# Sequence changes in a minibinder against an XRE family transcriptional regulator

The target is an XRE family transcriptional regulator.

Target sequence: MAKRRPDGPWHQYAREIGASIQRHRIDRGLTQEQVAYAAGLTRYTFQKFEKGESMPETPANPSLRNVMAIAQVLGVTLDELVPQPWPDLRAGLPYPPPPTGGA

Starting binder sequence: PSEVERTYLRQLREILPLVRRFVRAARRGSKEAKEVAEEIKELAREYKAFMESEGFEYAVDKLNDIIEVAKSGSLEDMEDIERFIEYRLRLQ

Modelled complex:
């Protein structure tokens, strides 16, 4: 019986980001090692990003810096690499009240 | 490059011989591979702690990859580490 994960929507989208990275890499005829090294990553880490998992049952969460570097290496925009629709990642909490202090 | 970046490159230069020794031993099926993996973990953990204190997150991430690969003992992944370090050092 599969366990319910607290990050289910992110876990699913992390795999979609990984698939997007792989698609753009394959379209350009590049290996995982070629993209990884140009982006400053080991192939060990890059393959986890393409899989969408950093460890078994733990979703990948590549840093914004890593995603930007990969986008630059692939010659794509962030929009192309991290496409809509996104999962709803908001906490669902209201905005905090504005500060009451004076200048 | 910054002083902390030069230190990082020096750390990679110190790790590389151990990585090469691991790869050779693992290809032979030698018990030495496990001993070398322990040396890699110990050295990389020391270097990671230094880079954490310096706030050099990029280096921390790469040293953590080295630690994790050494823990697993995977030949293929350590060969990746070897090529990665060689690639990085050649750009200097």
């Amino acid at each position: 019986m599969a366990k319910r994960r607290p990050d289910g929507p992110w876990h699913q989208y992390a795999r979609e980001i990984g698939a997007s990275i792989q698609r753009h890499r394959i379209d350009r005829g590049l290996t995982q090692e070629q993209v990884a090294y140009a982006a400053g990553l080991t192939r060990y880490t890059f393959q986890k990003f393409e899989k969408g998992e950093s460890m078994p049952e733990t979703p990948a969460n590549p840093s914004l810096r890593n995603v930007m570097a990969i986008a630059q290496v692939l010659g794509v925009t962030l929009d192309e690499l991290v496409p809509q629709p996104w999962p709803d990642l908001r906490a669902g909490l209201p905005y905090p009240p504005p500060p009451t202090g004076g200048a | 490059p910054s002083e902390v970046e030069r230190t990082y490159l020096r750390q990679l230069r110190e790790i590389l011989p151990l990585v090469r020794r691991f790869v050779r031993a693992a290809r032979r099926g030698s018990k030495e591979a496990k001993e070398v993996a322990e040396e890699i973990k110990e050295l990389a953990r020391e270097y990671k702690a230094f880079m954490e204190s310096e706030g050099f997150e990029y280096a921390v991430d790469k040293l953590n990859d080295i630690i994790e690969v050494a823990k697993s003992g995977s030949l293929e992944d350590m060969e990746d580490i070897e090529r990665f370090i060689e690639y990085r050092l050649r750009l200097q």

Nothing here has been measured at the bench: the structures and all effects on binding are computed predictions.

## Design 1: Phe84Tyr

Phe84Tyr vs. the starting sequence: predicted to bind far more weakly. Phe84, on the binder's fourth helix, rests against the target's Tyr37, Gly40, Leu41 and Thr42, and its backbone hydrogen-bonds to Tyr37. With tyrosine here, the binder cannot be placed reliably on the target. The only addition is a hydroxyl, which suggests that the ring's tip has little room for a polar group. The starting sequence remains the parent sequence, on which the next change is made.

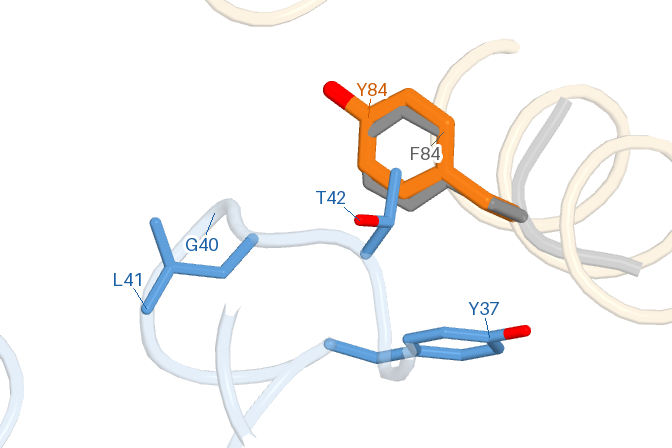
Phe84Tyr, with the old side chain in gray, the new one in orange, and target residues Tyr37, Gly40, Leu41 and Thr42 in blue. These views use one predicted model apiece and draw its polar contacts as dashes; the text goes by what most predictions agree on, which may be fewer bonds.

## Design 2: Lys62Phe

Predicted consequence of Lys62Phe: strengthened binding. Lys62, on binder helix 3, hydrogen-bonds to the backbone of the target's Gly40 and leans on Leu41. Phenylalanine lies against Thr42 in the same target loop instead, while the binder's Tyr58 leaves Gly40 for the target's Arg65. Burying a nonpolar ring may be worth more than the lost hydrogen bonds, for which water competes. Phe62 joins the parent sequence.

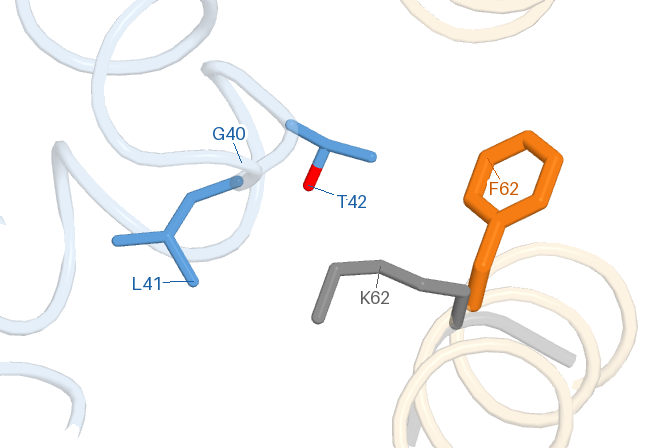
Lys62Phe beside target residues Gly40, Leu41 and Thr42.

## Design 3: Tyr58Ile

Put simply, Tyr58Ile is expected to leave this binder sticking to the target much as before. Tyrosine and isoleucine at this helix 3 position each rest against the target's Arg65, so that contact apparently needs no aromatic ring. The binder's Asp65 also loses its packing against the target's Thr42, at no evident cost. The parent sequence keeps Tyr58.

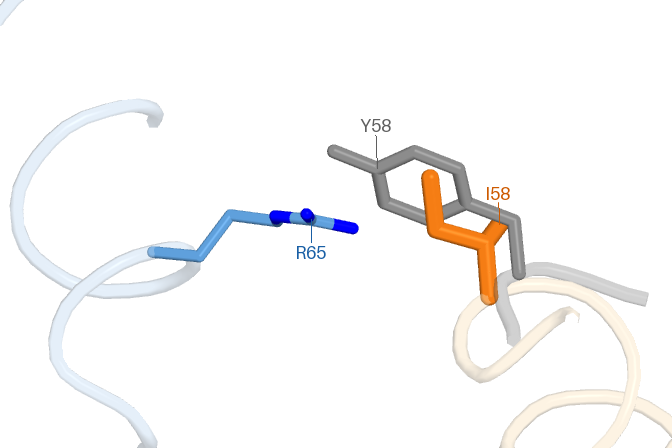
Tyr58Ile next to the target's Arg65.

## Design 4: Ile66Val

Ile66Val vs. the parent sequence: stronger predicted binding. Neither residue at this helix 3 position keeps in contact with the target, so the contacts don't explain the gain. A side chain one carbon smaller might let the binder's helices settle together differently, but that is a guess. Val66 is carried forward alongside Phe62.

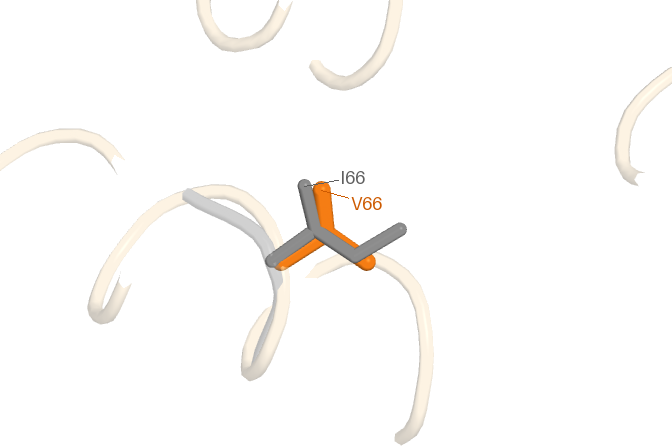
Ile66Val, with no target residue near enough to show.

## Design 5: Tyr58Gln

Computed consequence of Tyr58Gln: roughly preserved binding. Where tyrosine sits against the target's Arg65, glutamine only grazes that residue and Gly40. Since aromatic, branched and polar side chains fare alike, binder position 58 probably contributes little. The change is not kept.

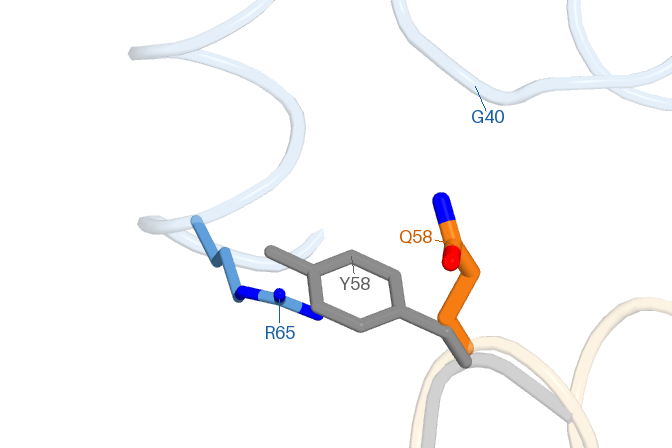
Tyr58Gln with target residues Gly40 and Arg65.

## Design 6: Asp77Tyr

Put simply, Asp77Tyr leaves the binder's predicted hold on the target about the same. Asp77, on helix 4, forms a salt bridge with the target's Arg43 and touches Tyr44. Tyrosine gives up the salt bridge, stays against Tyr44 and extends to the target's Gln47. This looks like an even trade of charge pairing for packing, and Asp77 stays in the parent sequence.

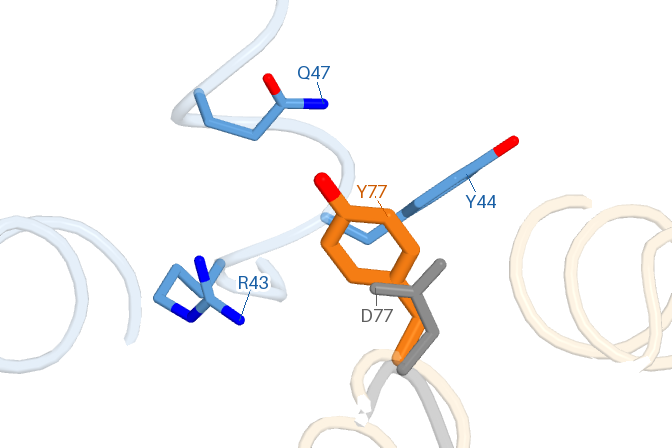
Asp77Tyr among target residues Arg43, Tyr44 and Gln47.

## Design 7: Glu76Asp

Glu76Asp vs. the parent sequence: about equivalent in modelled binding. The shorter acid on helix 4 keeps the salt bridge to the target's Arg43 and adds a hydrogen bond to it from the binder's backbone. Charge seems to matter more than reach here. Glu76 is retained.

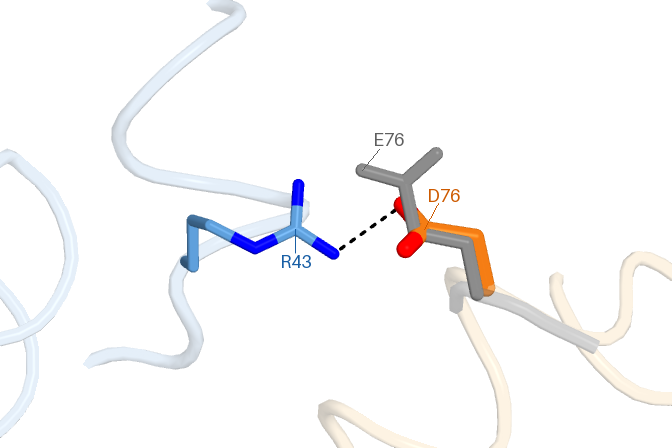
Glu76Asp beside the target's Arg43.

## Design 8: Phe84Trp

Predicted consequence of Phe84Trp: greatly weakened binding. Tryptophan keeps the contacts with the target's Tyr37 and Thr42, but trades packing against Gly40 and Leu41 for a hydrogen bond to Leu41's backbone.

Other binder residues are affected too. Asp65 stops packing against Thr42, Asp77 loses its salt bridge to the target's Arg43, and Asp80 picks up a bridge to that arginine while losing its backbone hydrogen bond to Tyr37. The larger ring probably nudges the interface out of register. Phe84 stays.

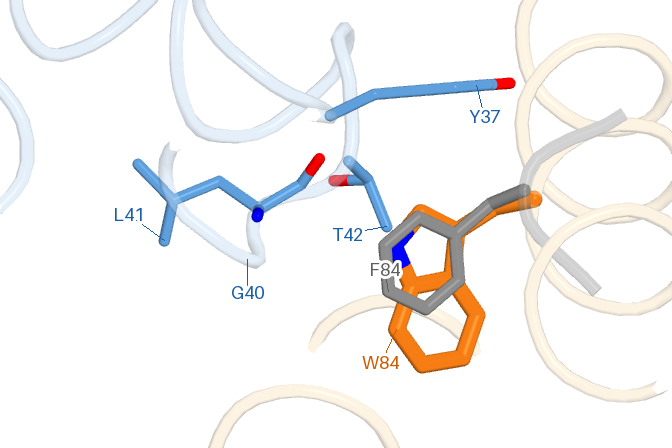
Phe84Trp with target residues Tyr37, Gly40, Leu41 and Thr42.

## Design 9: Asp80Gln

Put simply, Asp80Gln is predicted to make this binder stick far less tightly. Asp80, on helix 4, hydrogen-bonds to the target's Tyr37 and to the backbone of Arg43 and Tyr44, and lies against Arg43, despite the like charge of the target's Glu33 nearby. Glutamine keeps only the bond to Tyr44's backbone. The binder's Glu76 and Asp77 also lose their salt bridges to Arg43, and a new bridge from binder Asp61 to target Arg65 does not compensate.

Arg43 and Tyr44 begin a target helix, where backbone NH groups are typically free to bind a carboxylate. Glutamine, longer and neutral, is presumably a poor substitute. Asp80 stays.

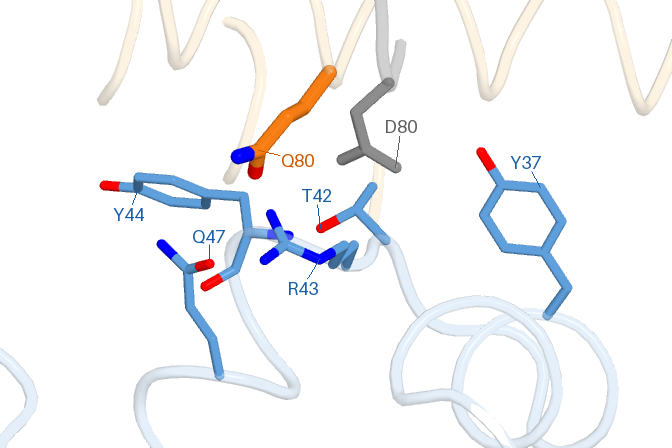
Asp80Gln with target residues Tyr37, Thr42, Arg43, Tyr44 and Gln47.

## Design 10: Phe84Tyr with Phe62 and Val66 in place

Phe84Tyr vs. the current parent sequence: far weaker computed binding. This time the complex can be modelled. Tyrosine keeps the ring's contacts with the target's Tyr37, Leu41 and Thr42 but loses Gly40, while binder Asp61 gains a salt bridge to target Arg65. Tryptophan loses Gly40 too, which hints that a close fit against this loop matters. The change is dropped.

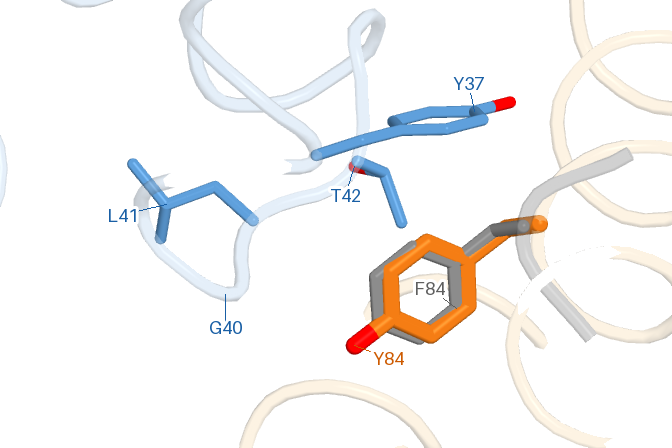
Phe84Tyr beside the target's Tyr37, Gly40, Leu41 and Thr42.

## Design 11: Glu46Lys

Expected consequence of Glu46Lys: essentially preserved binding. Position 46 is on binder helix 2, and neither side chain makes a lasting contact with the target. The charge reversal is probably too far from the interface to matter, and it is not carried forward.

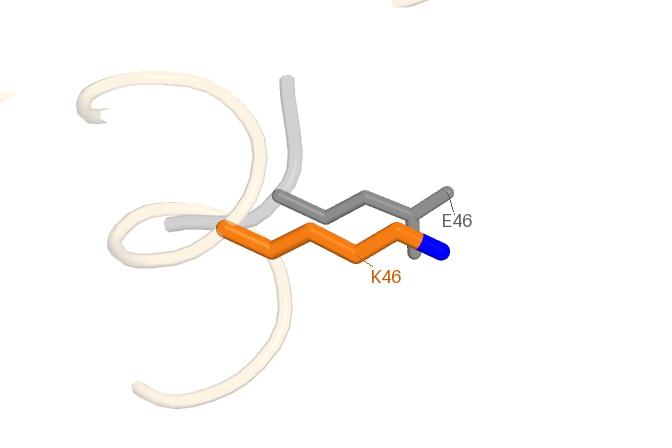
Glu46Lys, with no target residue close enough to appear.

## Design 12: Asp80Trp

Put simply, Asp80Trp makes the predicted grip on the target far looser. No trustworthy bound arrangement emerges, so there are no new contacts to read. A bulky indole is unlikely to fit where aspartate meets the backbone of the target's Arg43 and Tyr44, and it cannot accept the same hydrogen bonds. The parent sequence is unchanged.

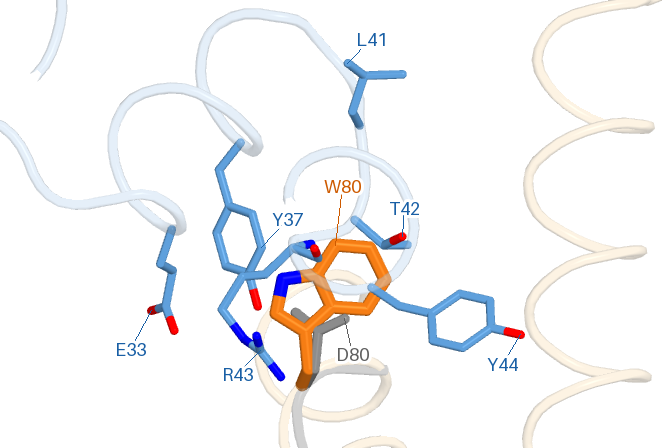
Asp80Trp laid onto the parent's pose, with target residues Glu33, Tyr37, Leu41, Thr42, Arg43 and Tyr44.

## Design 13: Asp77His

Asp77His vs. the parent sequence: predicted to bind more weakly. Histidine still touches the target's Tyr44, but it loses the Arg43 salt bridge without reaching Gln47 as tyrosine does. It appears to pay for removing the acid and get no extra packing in return. The change is discarded.

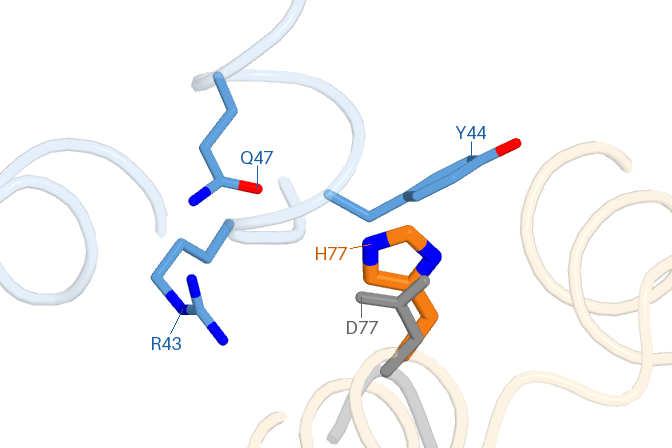
Asp77His with target residues Arg43, Tyr44 and Gln47.

## Design 14: Asp80Ser

Modelled consequence of Asp80Ser: severely weakened binding. The binder's placement becomes too uncertain to assign contacts. Serine is small, so bulk alone cannot explain the losses at position 80. Like glutamine and tryptophan, it lacks the carboxylate that probably anchors the binder at the target's Arg43 and Tyr44. Asp80 is kept.

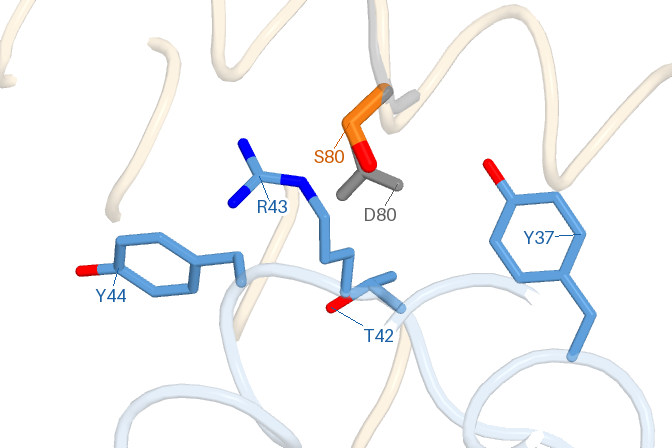
Asp80Ser with target residues Tyr37, Thr42, Arg43 and Tyr44.

## Design 15: Glu68Asp

Put simply, with Glu68Asp the binder is expected to stick about as well as before. Glu68, on helix 3, rests against the target's Tyr44, hydrogen-bonds to it and forms a salt bridge with Lys48. Aspartate retains only the packing, suggesting that those polar links add little net benefit. The parent sequence keeps Glu68.

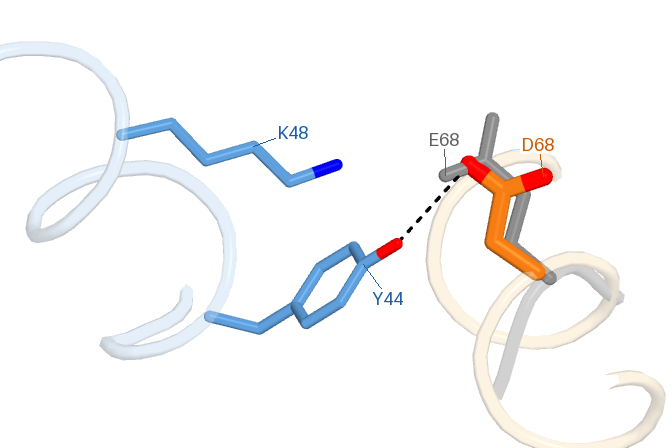
Glu68Asp near target residues Tyr44 and Lys48.

## Design 16: Glu76Lys

Glu76Lys vs. the parent sequence: weaker predicted binding. A salt bridge to the target's Arg43 becomes a close approach of positive charges. The binder's Asp77 also loses its bridge to that arginine, although Asp80 gains one. Repulsion is the likely cause, which fits with aspartate being tolerated at position 76. Glu76 stays.

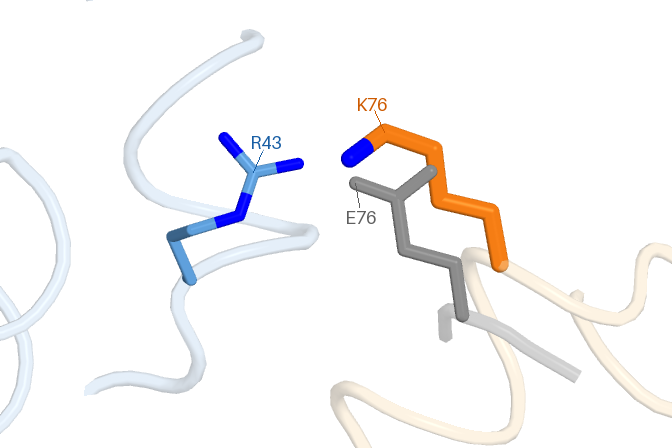
Glu76Lys next to the target's Arg43.

## Design 17: Asp77Phe

Computed consequence of Asp77Phe: strengthened binding. Phenylalanine gives up the salt bridge to the target's Arg43 and lies across Tyr44 and Gln47. Reaching Gln47 may be what sets it apart from histidine. Tyrosine touches the same residues yet only breaks even, a difference the contacts don't explain; perhaps its hydroxyl is costly to take out of water. Phe77 joins the parent sequence.

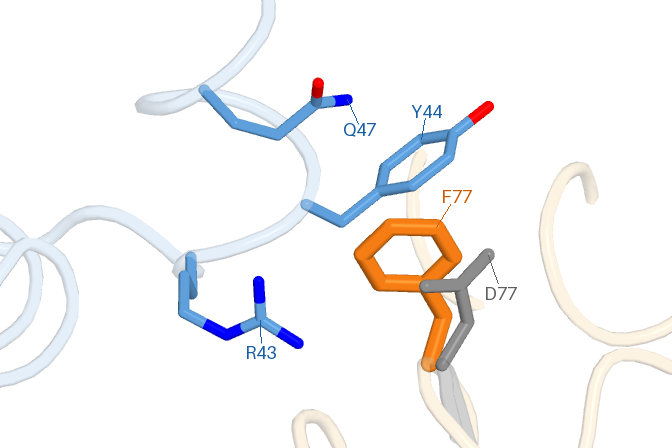
Asp77Phe among target residues Arg43, Tyr44 and Gln47.

## Design 18: Val69Trp

Put simply, Val69Trp is predicted to make this binder stick much less tightly. Either residue at this helix 3 position touches the target's Tyr44, but with tryptophan the binder's Asp65 and Glu68 lose contact with that tyrosine. New packing between binder Tyr87 and target Ala38 does not make up for it. The indole probably crowds its neighbours away from Tyr44, and Val69 is retained.

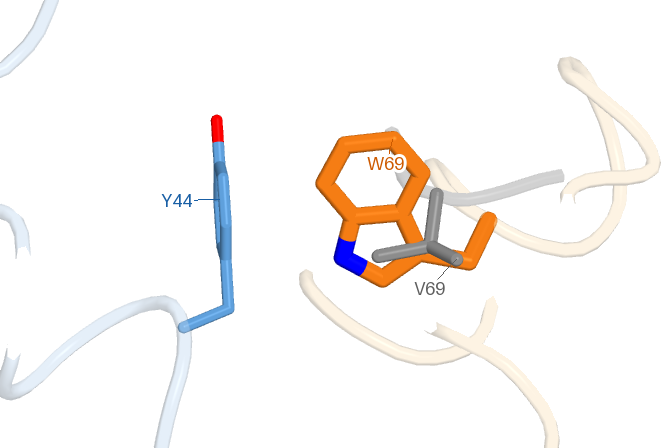
Val69Trp beside the target's Tyr44.

## The final sequence and what the predictions favor

The best design combines Lys62Phe, Ile66Val and Asp77Phe. It is predicted to bind far better than the starting sequence, with a confidently modelled interface.

Final binder sequence: PSEVERTYLRQLREILPLVRRFVRAARRGSKEAKEVAEEIKELAREYKAFMESEGFEYAVDFLNDVIEVAKSGSLEFMEDIERFIEYRLRLQ

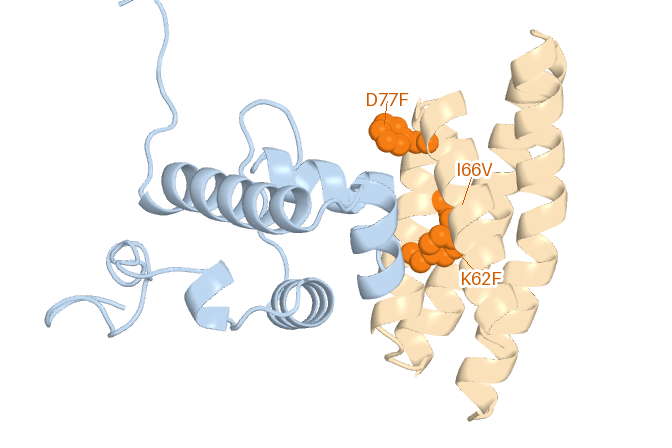
The whole final complex, with the target in pale blue, the binder in pale orange and the side chains that differ from the start as orange spheres.

The predictions favor a binder whose helices 3 and 4 cover the target from Tyr37 to Lys48. At the centre, they call for aspartate at binder position 80, meeting the backbone of the target's Arg43 and Tyr44, and phenylalanine at 84, fitting against Tyr37 and the Gly40 to Thr42 loop.

Around these, they favor phenylalanine at 62 against the target's Thr42, phenylalanine at 77 across Tyr44 and Gln47, a compact valine at 69 beside Tyr44, and either acid at 76 facing Arg43. Valine at 66 helps without a steady target contact. The binder's Glu57, Asp65, Arg83 and Tyr87 also meet the target, but their preferences are untested. Positions 46, 58 and 68 tolerate the changes tried.

The predictions argue most strongly against removing the carboxylate at 80, enlarging the ring at 84 even by a hydroxyl, and crowding 69 with tryptophan. They also disfavor a positive charge at 76, and giving up the acid at 77 without gaining packing in return.